User: The target is Immunity protein 8 of a polymorphic toxin system, from Actinomycetes: MRAAIRWLGSLDVDDMDSWRPKEESWSVGIRLLAGPLEEPGEESFDITVCSTAWIDELIARDGIWNGRHHLIVDGFNWQRIRSYIVGHVNACQGPTWSEVAEQLSRLGYWEFENYQP

The starting nanobody, numbered sequentially along the chain: QVQLQESGGGLVQAGGSLRLSCAASGNSNFFYYVGWYRQAPGKEREFVAAINIGGNTAYADSVKGRFTISRDNAKNTVYLQMNSLKPEDTAVYYCASYSDSYWGQGTQVTVSS

Predicted starting complex, target first:
């Protein structure tokens, strides 16, 4: 079983190709909607793409930051970020959707993942 | 906004071939996924074939070996080559991309015995 990307884009940005950070410390919420290649349907996998300065601010505030579901990058480049995510999705495979979704959850917060704030 | 246009349907004898086209304009999501679905009168819509951006394909068991999905990125078009057609392939065929879940009018395929 393989994954199909249904949608990949920003929760906060209308045009990812033209968007640029205004400051050194920034983050962008990315939603990956993915489902089985053979069936309609989708589940969400949410990714925070961010600068190192943004992570530094979180550490300064909280002492420790668990970097799960973060892509930490040296600059915003939508084509590079998209290619990385697409490559990960295309590498996921397994006998069931749950097994494919667990692999996707290494990259993004899966809506069925047990999450505690 | 994505707009999808299906074409290439028609009347064909059993054992014949047709090629369906799904052309897209103004699409940000077309490149990630295109699926073909079909619906015969009085039946549920069913999956036929799909292709994703990574070139992975899938087919319903009923069409494996007879149908081939492909993509022409230069024309922003996905094709469904249908060979060895059977009367049970008679249906309206729809292409779909993602998120705004657009179903066009479809294209009728009729296979006579």
């Amino acid at each position: 079983m393989r994954a199909a990307i249904r949608w990949l884009g920003s929760l906060d940005v209308d045009d990812m190709d033209s968007w640029r950070p205004k400051e050194e410390s920034w983050s962008v919420g990315i939603r990956l909607l993915a489902g089985p290649l053979e069936e309609p349907g989708e589940e969400s996998f949410d990714i925070t793409v961010c600068s190192t300065a943004w992570i530094d601010e979180l550490i300064a505030r909280d002492g420790i930051w668990n970097g799960r579901h973060h892509l930490i990058v040296d600059g915003f480049n939508w084509q590079r970020i998209r290619s990385y995510i697409v490559g990960h999705v295309n590498a996921c495979q397994g006998p069931t959707w749950s097994e494919v979704a667990e692999q996707l959850s290494r990259l993004g917060y899966w809506e069925f993942e047990n999450y505690q704030p | 906004q994505v707009q999808l246009q299906e074409s290439g349907g028609g009347l064909v004898q059993a054992g014949g071939s047709l090629r369906l086209s799904c052309a897209a304009s103004g699409n940000s999501n077309f490149f990630y996924y295109v699926g073909w679905y079909r619906q015969a009168p009085g039946k549920e819509r069913e999956f036929v074939a799909a292709i994703n951006i990574g070139g992975n394909t899938a087919y319903a068991d009923s069409v494996k070996g007879r149908f081939t999905i492909s993509r022409d990125n230069a024309k922003n078009t996905v094709y469904l080559q249908m060979n060895s057609l059977k009367p049970e392939d008679t249906a309206v065929y729809y292409c779909a991309s993602y998120s705004d879940s657009y179903w066009g009018q479809g294209t009728q395929v009729t296979v006579s015995s």

Advisor: All structures and binding outcomes here are computer predictions, not measurements.

User: The first round is Ser99→Gly in the binder's CDR3, where the serine has no steady target contact. Is it likely to harm binding?

Advisor: No, it is predicted to be neutral. Glycine makes no steady contact either, so there is probably little to lose. The starting design remains the current lead.

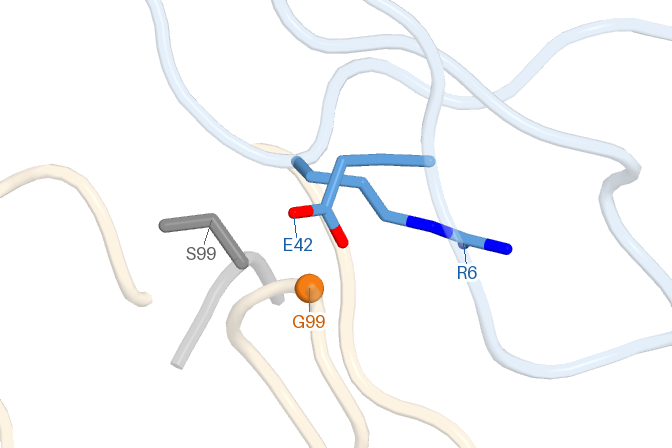
Ser99→Gly near target Arg6 and Glu42, with the old side chain gray, the new residue orange and target residues blue. In every panel, a dashed line is a polar contact in that particular model; the text counts only contacts that most of the models share.

User: Tyr33 in CDR1 rests against target Ala4, Arg6 and Leu37. Tell me whether Tyr33→Met affects binding.

Advisor: It seems to: predicted binding weakens, so tyrosine stays. No reliable pose emerges. A flexible methionine may be a poor substitute for a flat ring spanning the target's strand and neighboring loop.

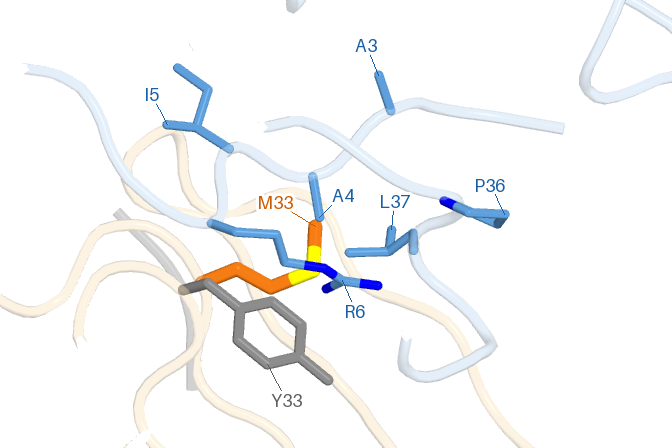
Tyr33→Met overlaid on the earlier pose, near target Ala4, Arg6 and Leu37.

User: CDR3's Tyr98 contacts target Arg6, Trp7 and Leu33. Quick check on Tyr98→Phe: gain, loss, or wash?

Advisor: A predicted wash, and it is not kept. Phenylalanine only grazes target Arg6, which suggests that the hydroxyl and the wider contacts contribute little.

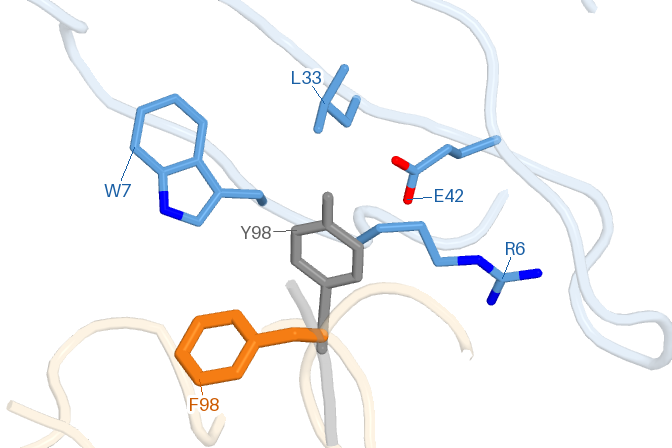
Tyr98→Phe beside target Arg6, Trp7 and Leu33.

User: Phe30 in CDR1 has no steady target contact. Would swapping the current lead for the Phe30→Asp variant improve binding?

Advisor: No, it is a lateral change in the predictions and is set aside. Aspartate brushes target Trp7, while binder Tyr98 loses its contact with that residue. Neither shift appears to matter much.

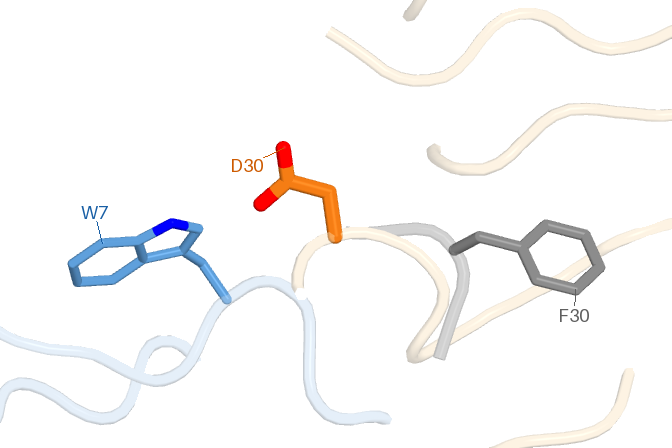
Phe30→Asp beside target Trp7.

User: CDR1's Tyr32 lies against target Ile5, Leu8 and Arg82. Is Tyr32→Asp likely to be harmful?

Advisor: Yes, likely harmful, so tyrosine stays. The binder has no dependable pose. Aspartate could in principle pair with the arginine, but a short, charged side chain probably cannot cover the hydrophobic isoleucine and leucine.

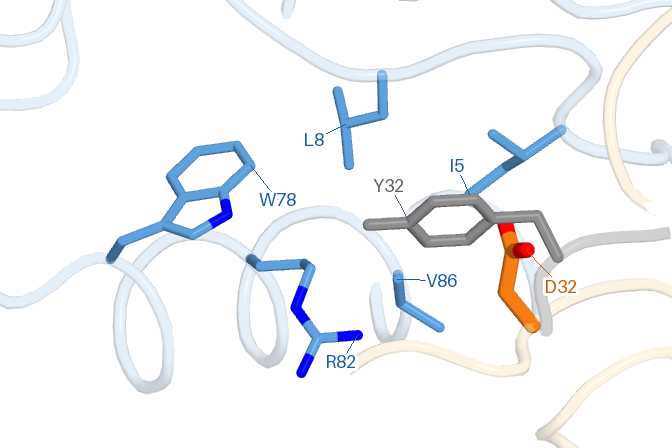
Tyr32→Asp near target Ile5, Leu8 and Arg82.

User: Next is Tyr33→Trp + Ala50→Leu + Ala58→Ser. All three original residues touch target Leu37; Tyr33 also meets target Ala4 and Arg6, and Ala58 target Glu38. Does the set affect binding?

Advisor: It seems to: modelled binding weakens, and the set is dropped. The pose is uncertain. Larger side chains may crowd target Leu37, though no single edit can be blamed.

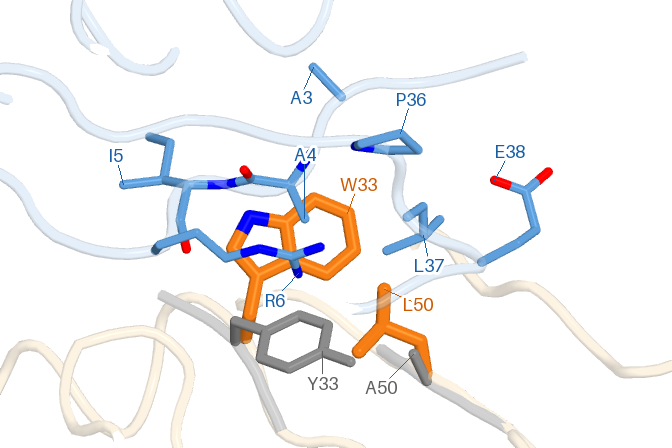
Tyr33→Trp and Ala50→Leu overlaid on the earlier pose, near target Arg6, Leu37 and Glu38.

User: Binder Asn29 and Ser99 have no steady contacts, while Tyr32 covers target Ile5, Leu8 and Arg82. Asn29→Trp + Tyr32→Phe + Ser99→Ala: gain, loss, or wash?

Advisor: A predicted loss, so the current lead holds. Without a trustworthy pose, the cause is unclear. The added bulk at binder position 29 and the missing hydroxyl at 32 are both candidates.

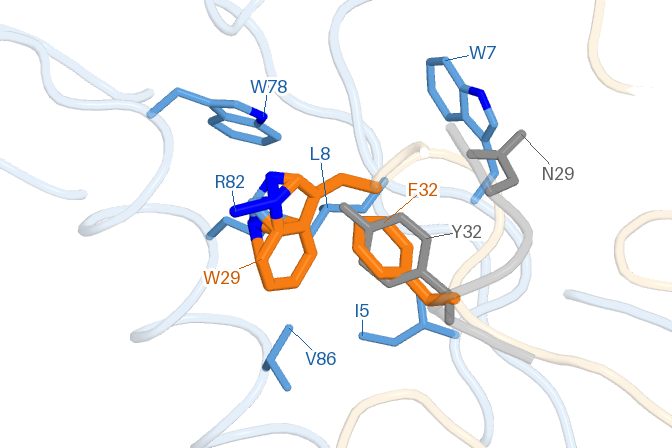
Tyr32→Phe and Asn29→Trp near target Ile5, Trp7, Leu8 and Arg82.

User: Asn52 in CDR2 hydrogen-bonds to the backbone of target Ala3 and touches target Leu37. Would switching to Asn52→Thr improve binding?

Advisor: Yes, a predicted improvement, and it becomes the current lead. Threonine gives up the hydrogen bond and only skims target Ala4 and Leu37. Binder Tyr32 gains target Arg6 and binder Trp103 gains target Pro40, while binder Ala50 loses Leu37. The compact, branched side chain may let its neighbors settle better.

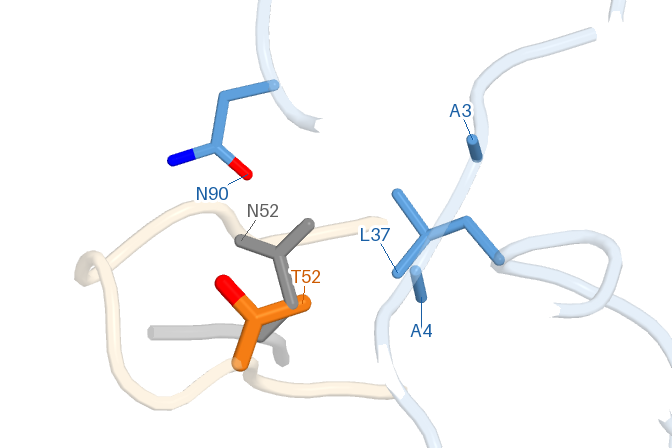
Asn52→Thr beside target Ala3, Ala4 and Leu37.

User: Binder Thr52 lightly touches target Ala4 and Leu37, Gly54 target Asn90, and Ser97 target Arg6. Is Thr52→Gly + Gly54→Arg + Ser97→Arg likely to hurt?

Advisor: Yes, it is predicted to be very harmful and is discarded. No credible pose forms. Long, positive side chains may fit poorly on a face already bearing arginines, but losing the threonine could matter too.

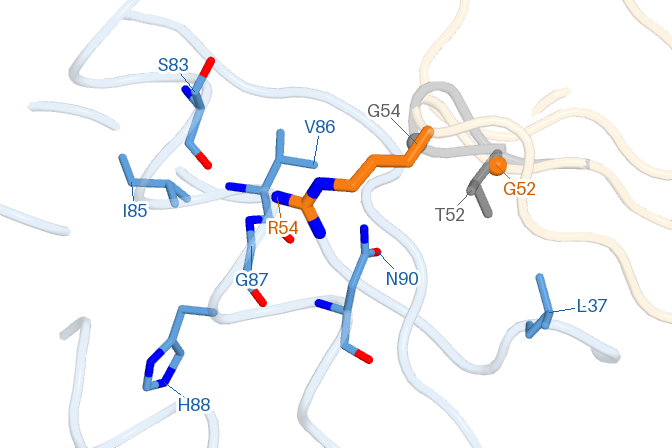
Gly54→Arg and Thr52→Gly overlaid on the earlier pose, near target Leu37, Val86 and Asn90.

User: CDR2's Gly54 just reaches target Asn90. Tell me whether Gly54→Ser affects binding.

Advisor: It seems to: predicted binding improves, making this the current lead. Serine hydrogen-bonds to Asn90 on the target's helix. Its small hydroxyl group probably supplies a polar partner without needing much room.

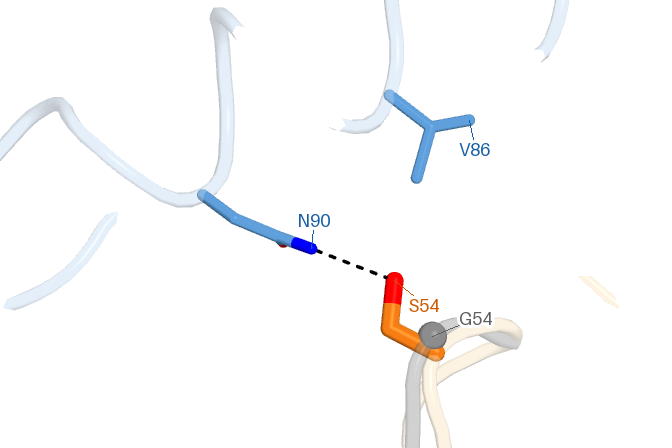
Gly54→Ser beside target Val86 and Asn90.

User: In CDR1, Phe30 and Val34 lack steady contacts, and CDR2's Asn56 grazes target Asn90. Phe30→Tyr + Val34→Met + Asn56→Phe: gain, loss, or wash?

Advisor: A predicted gain, and all three enter the current lead. Tyr30 rests on target Trp7, Phe56 lies against target Arg2, Leu37 and Asn90, and Met34 has no steady contact.

The pose also shifts. Binder Asn29 gains packing with target Leu8, and Thr52 with target Ala4. Binder Tyr33, Tyr37 and Phe47 lose packing with target Leu37, Pro40 and Glu38, respectively. The new aromatic contacts plausibly help, but the credit belongs to the set.

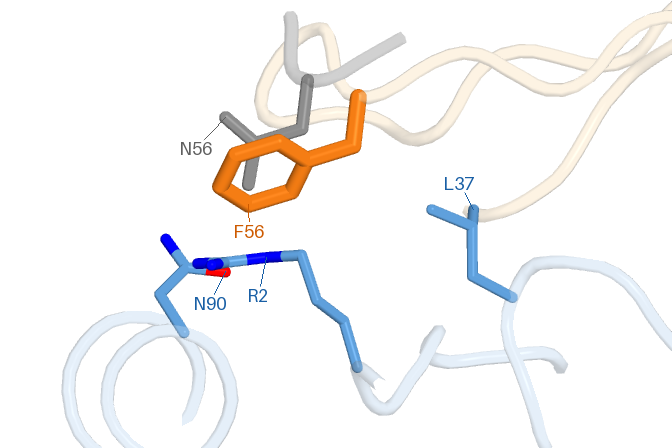
Asn56→Phe beside target Arg2, Leu37 and Asn90.

User: Binder Tyr33 now touches target Ala4 and Arg6 and hydrogen-bonds to the Leu37 backbone. Binder Ala58 meets target Glu38, and Tyr98 target Arg6. Would adopting Tyr33→Pro + Ala58→Pro + Tyr98→Phe improve binding?

Advisor: No, it is a large predicted setback and is rejected. No pose is convincing. Tyr98→Phe was neutral in the starting design, so suspicion falls on the prolines, which can distort the backbone and, at position 33, remove the ring and its hydrogen bond.

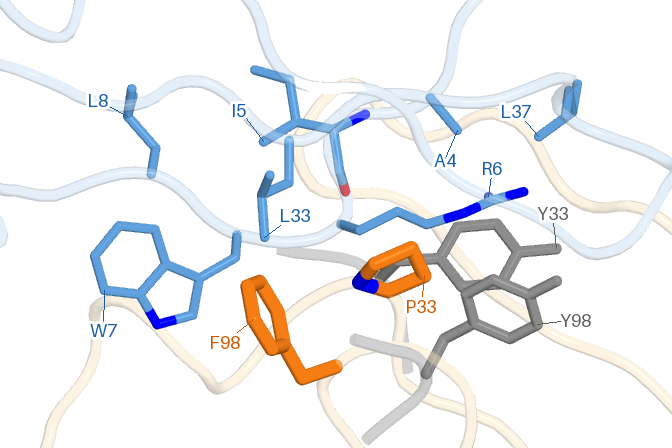
Tyr98→Phe and Tyr33→Pro overlaid on the earlier pose, near target Ala4, Arg6 and Leu37.

User: In CDR2, Thr52 touches target Ala4, Ser54 bonds to target Asn90, and Phe56 covers target Arg2, Leu37 and Asn90. Is Thr52→Asn + Ser54→Gly + Phe56→Asn likely to be harmful?

Advisor: Yes, severely so in the predictions, and the current lead stands. The pose becomes unreliable. This restores the starting CDR2, suggesting that Tyr30 and Met34 cannot sustain the improvement without that loop's edits.

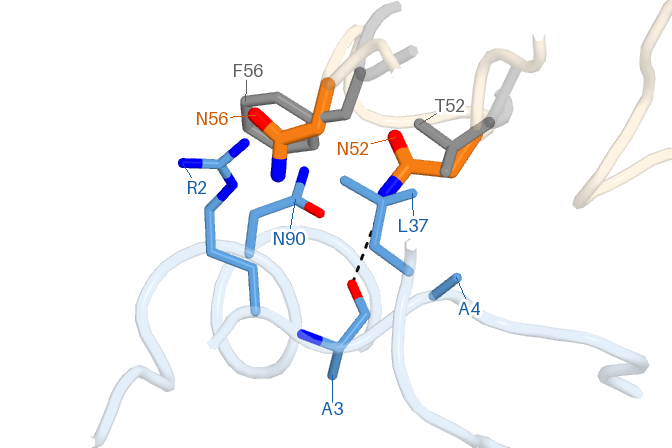
Thr52→Asn and Phe56→Asn near target Arg2, Ala4, Leu37 and Asn90.

User: Binder Tyr32 contacts target Ile5, Leu8 and Arg82; Thr52 contacts target Ala4; and Phe56 contacts target Arg2, Leu37 and Asn90. Does Tyr32→Arg + Thr52→Leu + Phe56→Leu affect binding?

Advisor: It seems to: computed binding weakens sharply, so none is kept. There is no settled pose. Lost aromatic surface, extra bulk at binder position 52 and a positive charge near target Arg82 could each contribute.

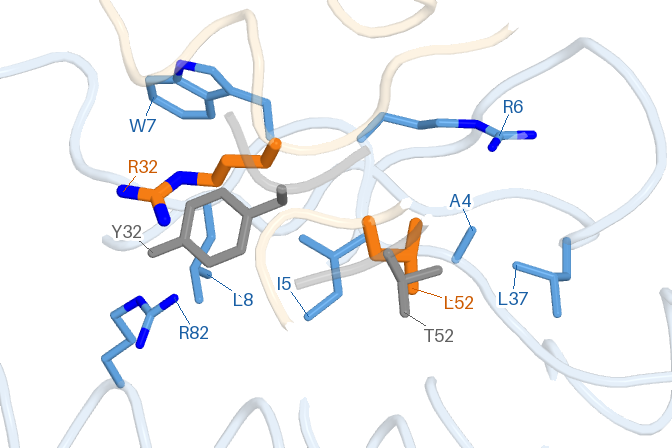
Tyr32→Arg and Thr52→Leu near target Ala4, Ile5, Leu8 and Arg82.

User: CDR3's Ser99 now brushes target Arg6. Ser99→Arg: gain, loss, or wash?

Advisor: A predicted loss, so serine stays. Arginine lies against target Glu42 and forms a salt bridge with it, so the contacts don't explain the result. Placing a long, positive side chain near target Arg6 may cost more than the bridge returns.

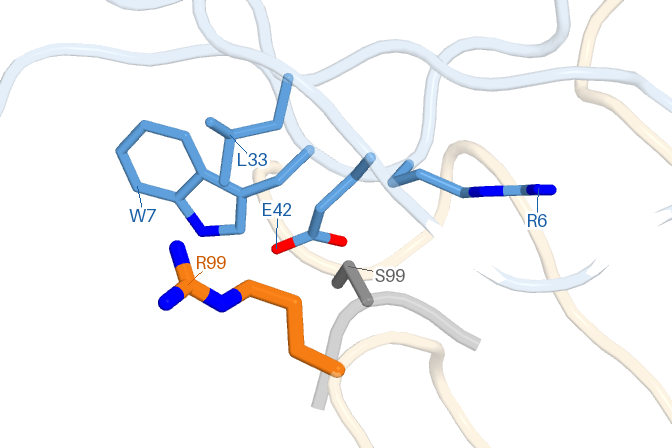
Ser99→Arg near target Arg6 and Glu42.

User: Binder Tyr32 sits against target Ile5, Leu8 and Arg82. Would replacing the current lead with the Tyr32→Trp variant improve binding?

Advisor: No, it is a major predicted setback and is not adopted. Tryptophan keeps those contacts and adds target Arg6, Trp7 and Val86. Binder Tyr33 regains packing with target Leu37, Ser99 hydrogen-bonds to target Arg6, and Asn29 trades packing on target Leu8 for a hydrogen bond to its backbone. These contacts don't account for the drop, though the larger ring may strain a site suited to tyrosine.

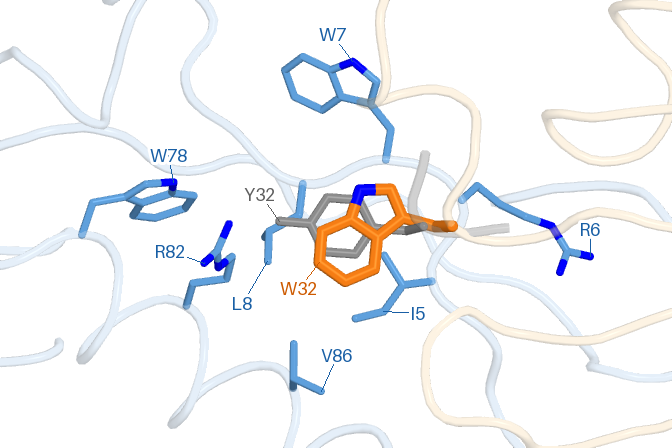
Tyr32→Trp among target Ile5, Arg6, Trp7, Leu8, Arg82 and Val86.

User: CDR1's Asn29 touches target Trp7 and Leu8, with a backbone-to-backbone hydrogen bond to Leu8. Is Asn29→Phe likely to be harmful?

Advisor: Yes, it is expected to be very harmful, so asparagine stays. Phenylalanine retains those interactions and also reaches target Gly9, Ser10 and Met16, which leaves the loss unexplained. The earlier set containing Asn29→Trp also fared worse, so this spot may tolerate bulky rings poorly.

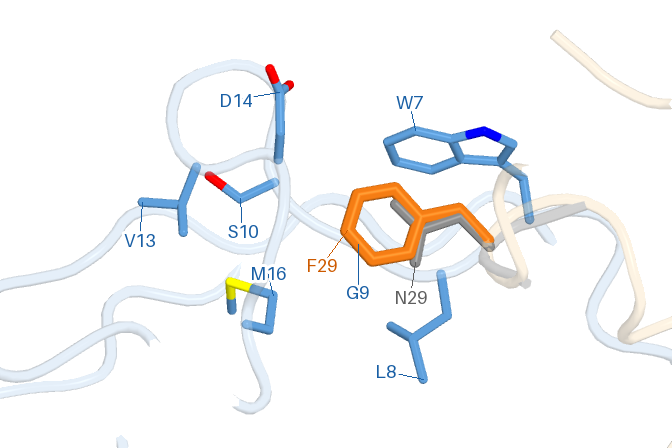
Asn29→Phe near target Trp7, Leu8, Gly9, Ser10 and Met16.

User: In CDR1, Tyr30 touches target Trp7; Tyr32 covers target Ile5, Leu8 and Arg82; and Tyr33 meets target Ala4, Arg6 and the Leu37 backbone. Tell me whether Tyr30→Phe + Tyr32→Leu + Tyr33→Trp affects binding.

Advisor: It seems to: predicted binding falls steeply, and the current lead is unchanged. The pose is indeterminate. Losing the tyrosines' shapes and hydroxyls together probably spoils the fit along the target's strand.

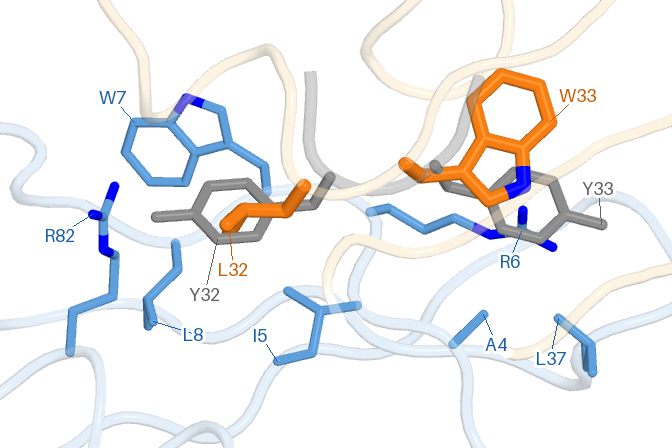
Tyr32→Leu and Tyr33→Trp near target Ile5, Arg6, Leu8, Leu37 and Arg82.

User: Binder Tyr32 and Tyr33 have those same contacts, and CDR2's Ile53 grazes target Arg82. Tyr32→Asn + Tyr33→Phe + Ile53→Phe: gain, loss, or wash?

Advisor: A large predicted loss, so the set is dropped. No reliable pose appears. Asparagine offers little hydrophobic cover, Phe33 lacks a hydroxyl for hydrogen bonding, and Phe53 adds bulk, but their effects cannot be separated.

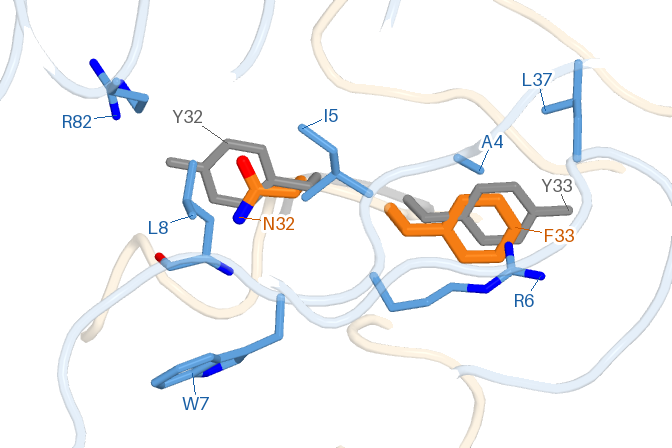
Tyr32→Asn and Tyr33→Phe near target Ile5, Arg6, Leu8, Leu37 and Arg82.

User: Which design is best overall, and what does this target want from a binder?

Advisor: The best carries Phe30→Tyr + Val34→Met + Asn52→Thr + Gly54→Ser + Asn56→Phe. It is predicted to bind far better than the start, with a confidently modelled interface.

Its sequence is: QVQLQESGGGLVQAGGSLRLSCAASGNSNYFYYMGWYRQAPGKEREFVAAITISGFTAYADSVKGRFTISRDNAKNTVYLQMNSLKPEDTAVYYCASYSDSYWGQGTQVTVSS

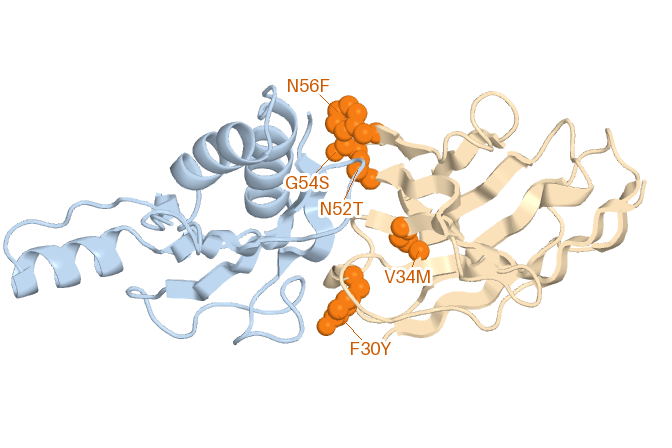
The final complex, with the target pale blue, the binder pale orange and side chains that differ from the start as orange spheres.

The predictions favor a CDR1 that lies along the target's strand from Ala4 to Leu8. Binder Tyr32 covers target Ile5, Leu8 and Arg82, while Tyr33 meets target Ala4 and Arg6 and bonds to the Leu37 backbone. Every variant replacing either tyrosine fares worse, though most carry other edits too. Beside them, a modest, polar Asn29 suits the spot by target Leu8, and Tyr30 rests on target Trp7.

In CDR2, they favor a compact threonine at 52 by target Ala4 and a serine at 54 bonding to target Asn90. Phenylalanine at 56 spans target Arg2, Leu37 and Asn90, although its benefit, like that of Tyr30 and Met34, is seen only in combination. Binder Ala58 and Tyr98 add contacts with target Glu38 and Arg6.

The predictions argue against bulky rings at binder position 29, tryptophan or aspartate at 32, methionine at 33 and arginine at 99. On this surface, extra contacts and even a new salt bridge can come with weaker predicted binding.